# A nanobody against the helical face of a nucleotidyltransferase substrate binding protein

The starting design was a 116-residue nanobody (VHH) that lay across the helices of its target, a nucleotidyltransferase substrate binding protein (TIGR01987 family) from Bacteroidota. All structures and outcomes here came from prediction, not from measurement.

Target sequence: MKRKEEKIDQLNEALKLGQVHCDRMNFAFGKIKHFFPLSRDKYLSVSSEDMSFFDQLIFRFSKLQDSMGHKLFPSVLEFLEEDVRGVSFIDILGKLEELNYLKDKNVWLQLRETRNIVTHEYPFVTDQVIDGLNLLFEHCQVLTDVFYHMKMKAEEKYLTL

Starting design: QLQLVESGGGLVQAGGSLRLSCTASGSFLGVGWFRQGPGKEREFVAYIRRGVILIYYADSVKGRFTISRDNAKNTLYLQMNSLKSEDTAVYYCAADQEDNELLNVWGKGTRVTVSS

Residues are numbered sequentially along each chain, not by an antibody scheme. In and beside the binder's second loop (CDR2), Arg49 formed a salt bridge with target Asp23, Leu54 rested against target Asn26, Gln141 and Thr144, and Tyr47 and Tyr56 met target Tyr148 and Met152. In the third loop (CDR3), Asp96 paired with target Lys151, while Leu102 and Leu103 lay against target Glu155.

## The second and third loops

The first candidate changed binder Asn100 to Arg. Per the model, binding moved sharply downward relative to the starting design, which remained the running best. Asn100, in the third loop, had made no lasting contact with the target, and the variant could not be placed reliably, so the contacts did not explain the loss.

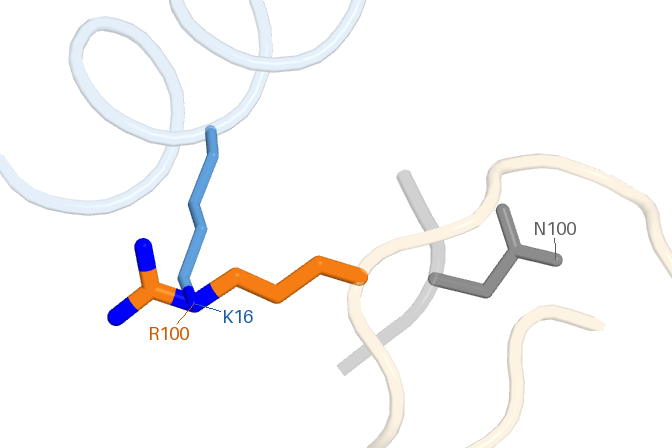
Asn100 to Arg near target Lys16, overlaid on the earlier pose, with the old side chain gray, the new one orange and the target blue. In every panel, a dashed line is a polar contact in that particular model; the text counts only contacts that most of the models share.

The next candidate combined binder Tyr56 to Thr, Asp96 to Glu and Leu102 to Arg. Predicted affinity turned out far lower, with no dependable binding arrangement. Tyr56 had covered target Asp145, Tyr148, His149 and Met152 and hydrogen-bonded to His149, a reach that threonine lacks. The other replacements lengthened the partner of target Lys151 and put a charge where leucine had met target Tyr158. Any of the three might have contributed.

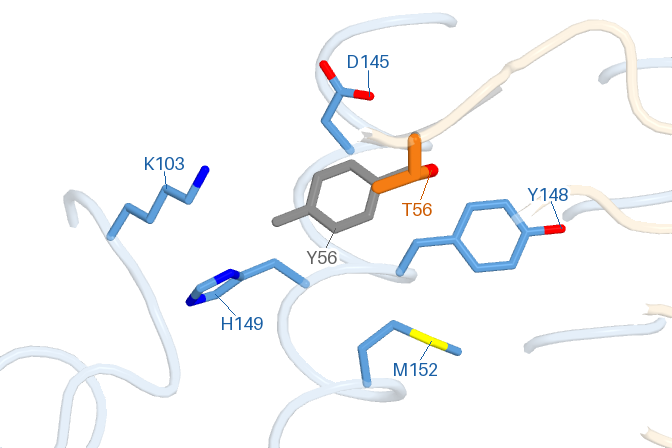
Tyr56 to Thr, overlaid on the earlier pose, with target Asp145, Tyr148, His149 and Met152.

With binder Arg49 to Lys, Tyr56 to Pro and Leu102 to Asp, affinity for the target was expected to decrease steeply. No convincing complex emerged. Lysine kept the charge facing target Asp23 but not arginine's forked tip, proline removed both an aromatic ring and a backbone hydrogen-bond donor, and aspartate risked repulsion from target Glu155. Their effects could not be separated.

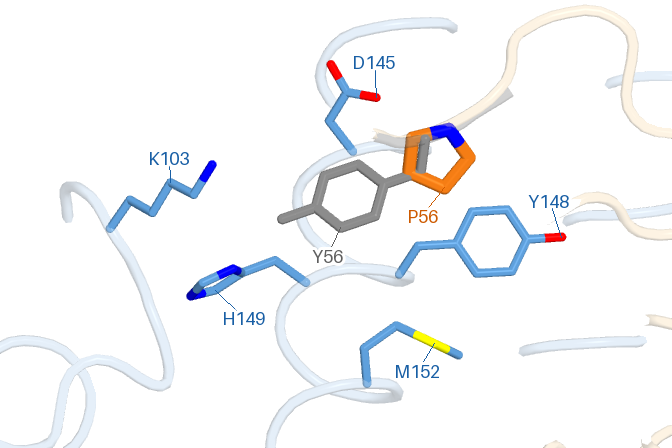
Tyr56 to Pro, overlaid on the earlier pose, beside target Tyr148, His149 and Met152.

After binder Arg49 to Asn alone, modelled binding moved far below the running best. Arginine had lain along target Gln19 and paired with Asp23. Asparagine is shorter and neutral, so loss of that salt bridge was a plausible cause, although the variant's position was too uncertain to confirm it.

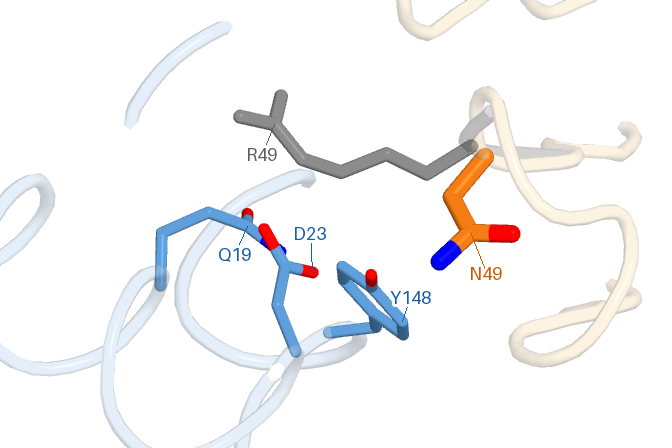
Arg49 to Asn, overlaid on the earlier pose, with target Gln19, Asp23 and Tyr148.

## The patch beside target Tyr158

Predicted affinity following binder Leu102 to Ile turned out much lower. Leucine had fitted among target Asn12, Glu155 and Tyr158, whereas the variant found no settled placement. Isoleucine is similarly hydrophobic but branches closer to the backbone, which suggested that shape mattered here, either to the contact or to the conformation of the loop.

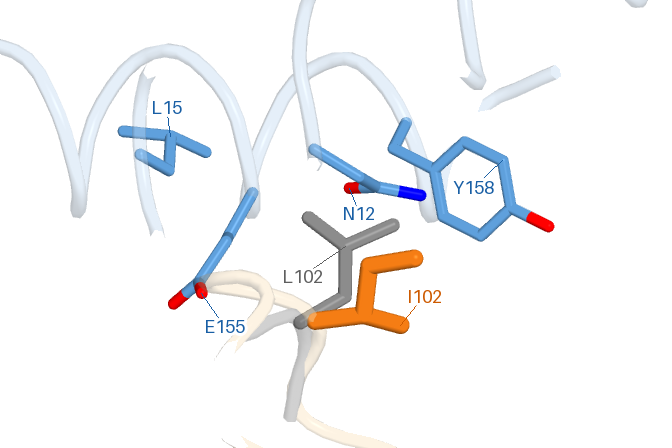
Leu102 to Ile, overlaid on the earlier pose, among target Asn12, Leu15, Glu155 and Tyr158.

With binder Leu102 to Lys, affinity was predicted to decrease greatly. Lysine might in principle have paired with target Glu155, but no trustworthy complex supported that idea. Taken with the isoleucine result, this pointed to a preference for leucine's particular nonpolar shape.

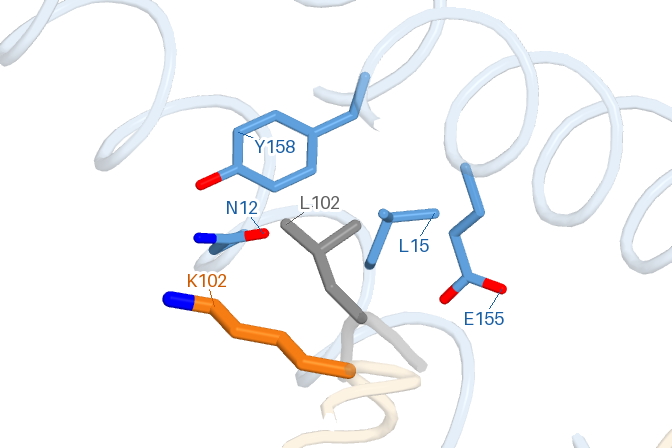
Leu102 to Lys, overlaid on the earlier pose, near target Glu155 and Tyr158.

## The second loop and its neighbours

Another candidate carried binder Arg49 to Lys, Leu54 to Asp and Ile55 to Trp. Per the model, binding moved far downward, and the binder's location became uncertain. Aspartate placed a charge, costly to bury, where leucine had met target Asn26, Gln141 and Thr144. Tryptophan added bulk where isoleucine had only grazed target Gln141 and Asp145. With the partner of target Asp23 also altered, no single replacement could be blamed.

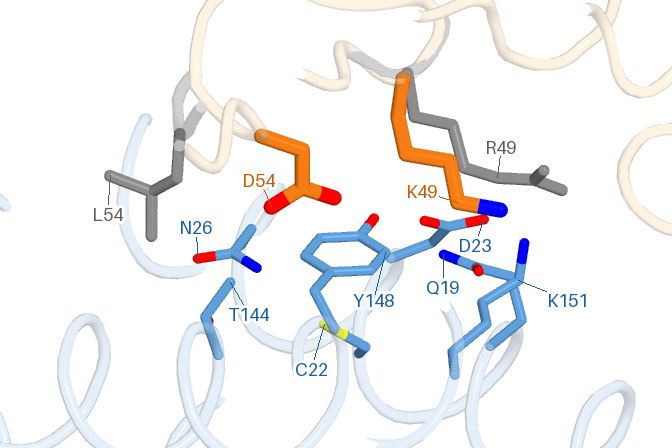
Leu54 to Asp and Arg49 to Lys, overlaid on the earlier pose, with target Gln19, Asp23, Asn26 and Thr144.

Computed affinity following binder Arg49 to His, Tyr56 to Thr and Glu101 to Gln turned out far lower. No reliable complex was obtained. Histidine, mostly neutral, was probably a poor partner for target Asp23, and threonine again removed the ring beside target His149. Glu101 had only brushed target Glu155, but its share of the loss was not isolated.

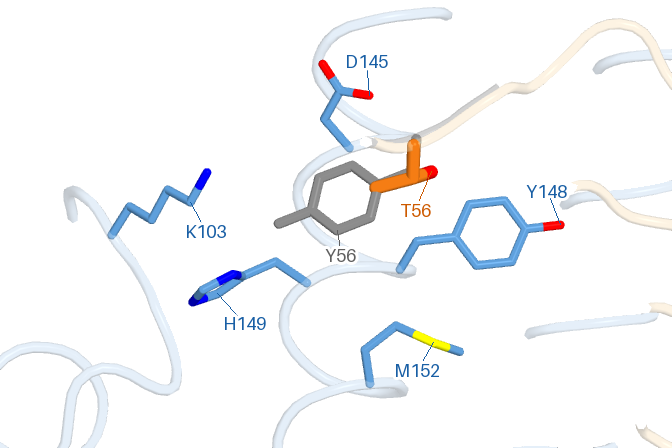
Tyr56 to Thr, overlaid on the earlier pose, facing target Asp145, Tyr148 and His149.

With binder Leu54 to Phe, affinity was expected to increase greatly, and this candidate became the running best. Phenylalanine kept leucine's contacts with target Asn26, Gln141 and Thr144 and also reached Phe29. The larger ring probably filled the space between the helices better while gaining an aromatic neighbour. Farther away, binder Phe34 and Arg42 came against target Leu159, and binder Leu102 gained a backbone hydrogen bond with target Asn12.

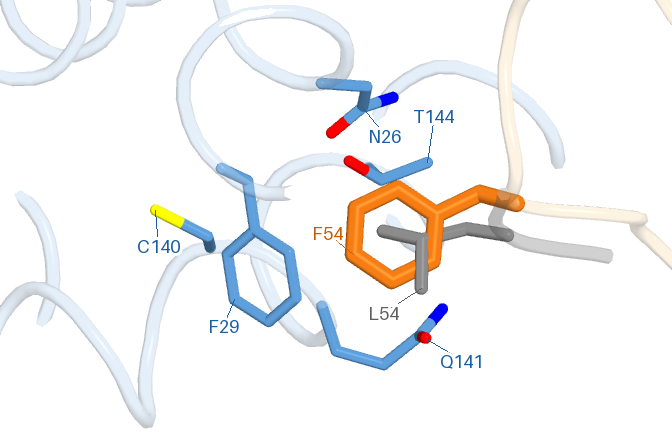
Leu54 to Phe among target Asn26, Phe29, Cys140, Gln141 and Thr144.

## The first and third loops

Binder Asn100 to Arg was then made with Phe54 in place. Modelled binding moved steeply downward relative to the running best. Asn100 had made only glancing contact with target Asn12, too little to explain why the variant lacked a credible bound position.

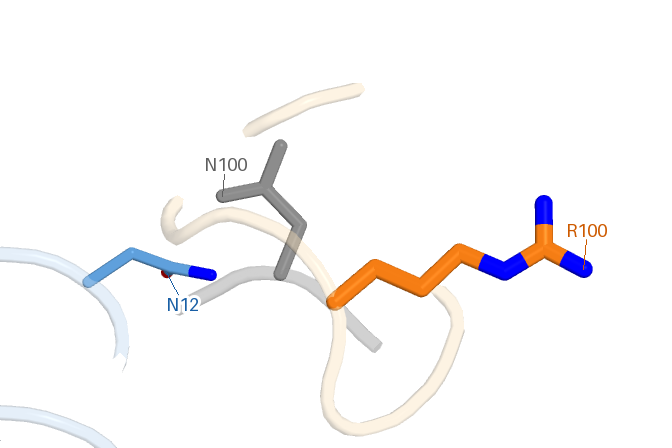
Asn100 to Arg, overlaid on the earlier pose, near target Asn12.

Predicted affinity following binder Gly30 to Leu, in the first loop, turned out much lower. Neither residue held a steady contact with the target, but a hydrogen bond between binder Tyr47 and target Lys151 disappeared. The effect was presumably indirect, since glycine permits backbone angles and tight packing that leucine does not.

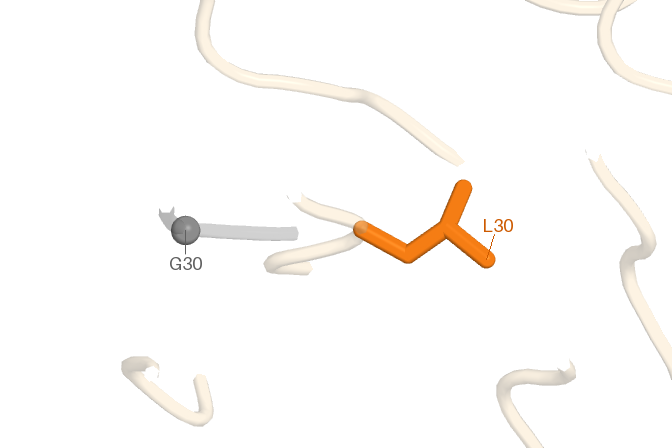
Binder Gly30 to Leu, with the old binder overlaid on the new pose and no target residue near enough to draw.

With binder Gln97 to Glu, Asn100 to Arg and Glu101 to Ile, affinity was predicted to increase, and all three joined Phe54 in the running best. Glu101 had made a backbone hydrogen bond with target Asn12. Ile101 instead lay against target Leu15, Lys16 and Gln19 and made a backbone hydrogen bond with Lys151. Binder position 97 still had no steady contact, and Arg100 only skimmed target Asn12. Elsewhere, binder Phe54 gained a backbone hydrogen bond with target Asn26.

Nonpolar packing by Ile101 was a plausible explanation, though no candidate isolated it. Arg100, twice unfavorable alone, was tolerated in this company.

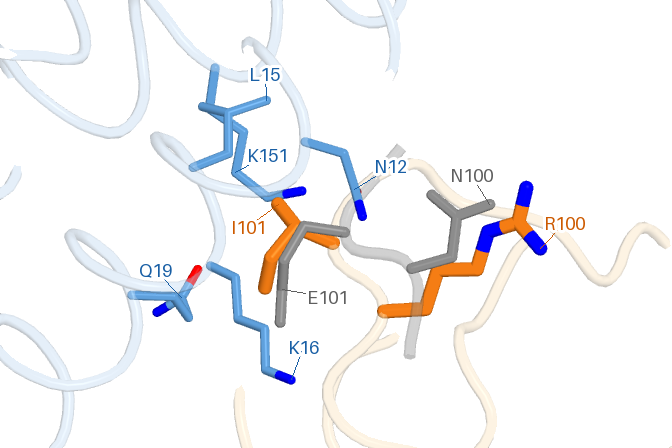
Glu101 to Ile and Asn100 to Arg with target Asn12, Leu15, Lys16, Gln19 and Lys151.

Per the model, binding after binder Leu103 to Pro moved downward, and the replacement was not kept. Proline still touched target Glu155 and added Leu159, but leucine's backbone hydrogen bond with Glu155 was lost, as was that between binder Phe54 and target Asn26. Proline's rigid backbone, which lacks an amide hydrogen, probably cost more than the added contact returned.

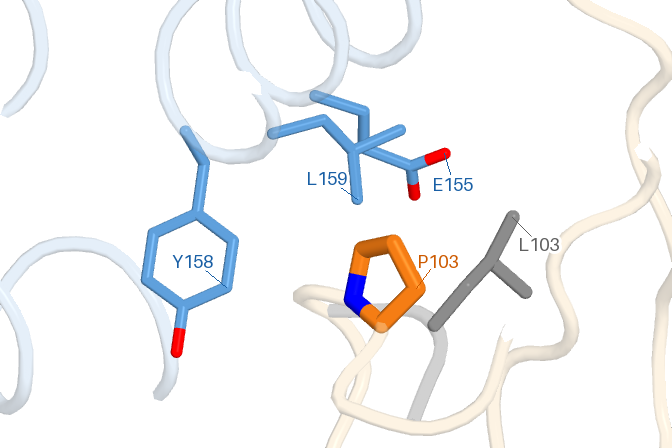
Leu103 to Pro beside target Glu155, Tyr158 and Leu159.

## Along the helical face

Predicted affinity following binder Phe54 to Met turned out essentially unchanged, and Phe54 stayed. The ring had contacted target Asn26, Phe29, Cys140, Gln141 and Thr144. Methionine kept Asn26 but turned toward target Cys22, Asp23 and Tyr148, while binder Val52 picked up target Phe27. A flexible hydrophobic chain apparently found different packing of similar value.

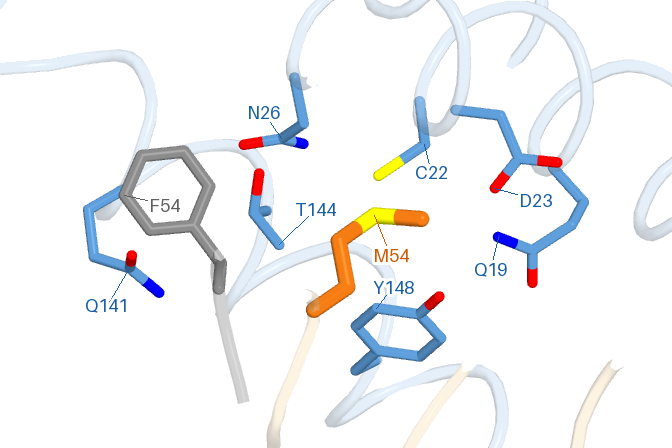
Phe54 to Met with target Cys22, Asp23, Asn26 and Tyr148.

With binder Tyr56 to Lys, affinity was expected to decrease sharply. Lysine formed a salt bridge with target Asp145 and still met Tyr148 and His149. However, it lost the hydrogen bond to His149 and the contact with Met152, and brought its positive charge near target Lys103. The new ion pair seemed a poor substitute for tyrosine's broad ring and hydroxyl.

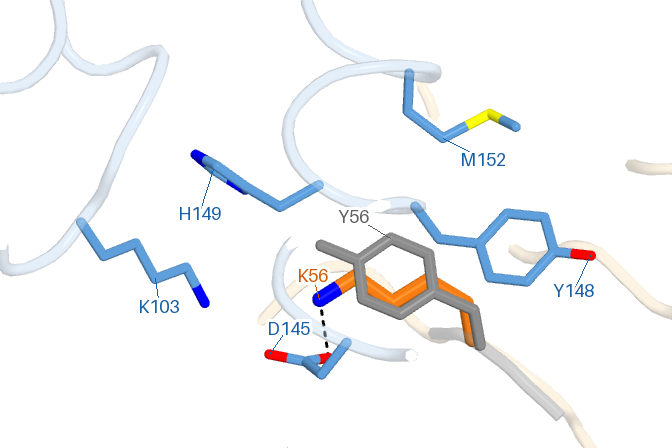
Tyr56 to Lys among target Lys103, Asp145, Tyr148, His149 and Met152.

After binder Leu103 to Gly, modelled binding moved upward, and this candidate became the running best. Glycine gave up leucine's packing against target Glu155 but kept the backbone hydrogen bond that proline had lost. Binder Leu102 now reached target Leu11, and binder Tyr47 regained its hydrogen bond to target Lys151, although binder Phe34 left target Leu159 and binder Phe54 lost its backbone bond with target Asn26. The backbone at position 103 appeared to matter more than the side chain, and glycine may have let the loop settle more closely.

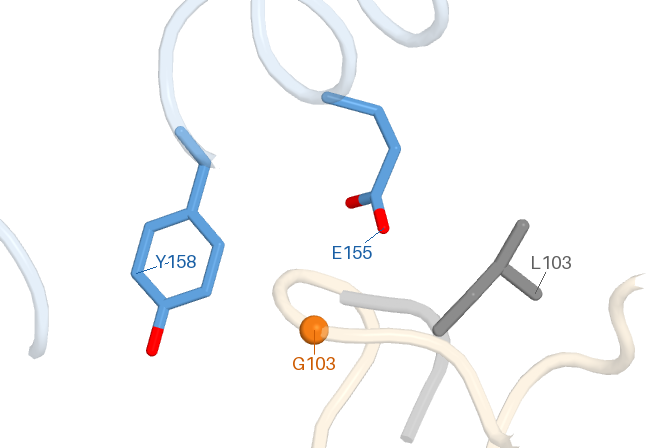
Leu103 to Gly beside target Glu155 and Tyr158.

## The interface as a whole

The best design overall carried Leu54 to Phe, Gln97 to Glu, Asn100 to Arg, Glu101 to Ile and Leu103 to Gly. It was predicted to bind far better than the start, with a confidently modelled interface.

Final design: QLQLVESGGGLVQAGGSLRLSCTASGSFLGVGWFRQGPGKEREFVAYIRRGVIFIYYADSVKGRFTISRDNAKNTLYLQMNSLKSEDTAVYYCAADEEDRILGNVWGKGTRVTVSS

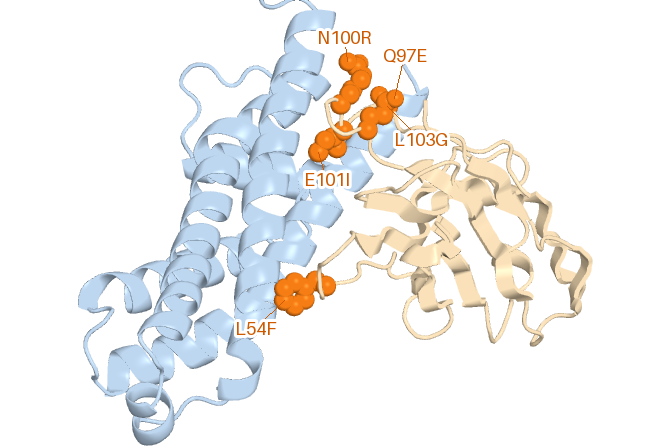
The final complex, with the target pale blue, the binder pale orange and the side chains that differ from the start as orange spheres.

Against this target, the predictions favored a large hydrophobic residue at binder position 54, beside target Asn26, where phenylalanine and methionine served about equally. They favored tyrosine at 56, against target His149 and Met152, and arginine at 49, opposite target Asp23. In the third loop they favored leucine at 102, against target Tyr158, and glycine at 103, with its backbone bond to target Glu155. Isoleucine at 101, against target Leu15, was favored as part of a set with binder Glu97 and Arg100. Binder Tyr47, Asp59 and Asp96 also held contacts, the last two as salt bridges to target Lys103 and Lys151, but none was tested alone.

The predictions disfavored lysine at binder position 56 or 102, isoleucine at 102, asparagine at 49, proline at 103, leucine at 30 and arginine introduced alone at 100. In general, they rewarded well-fitted nonpolar surface over new charges placed in the packed parts of the interface.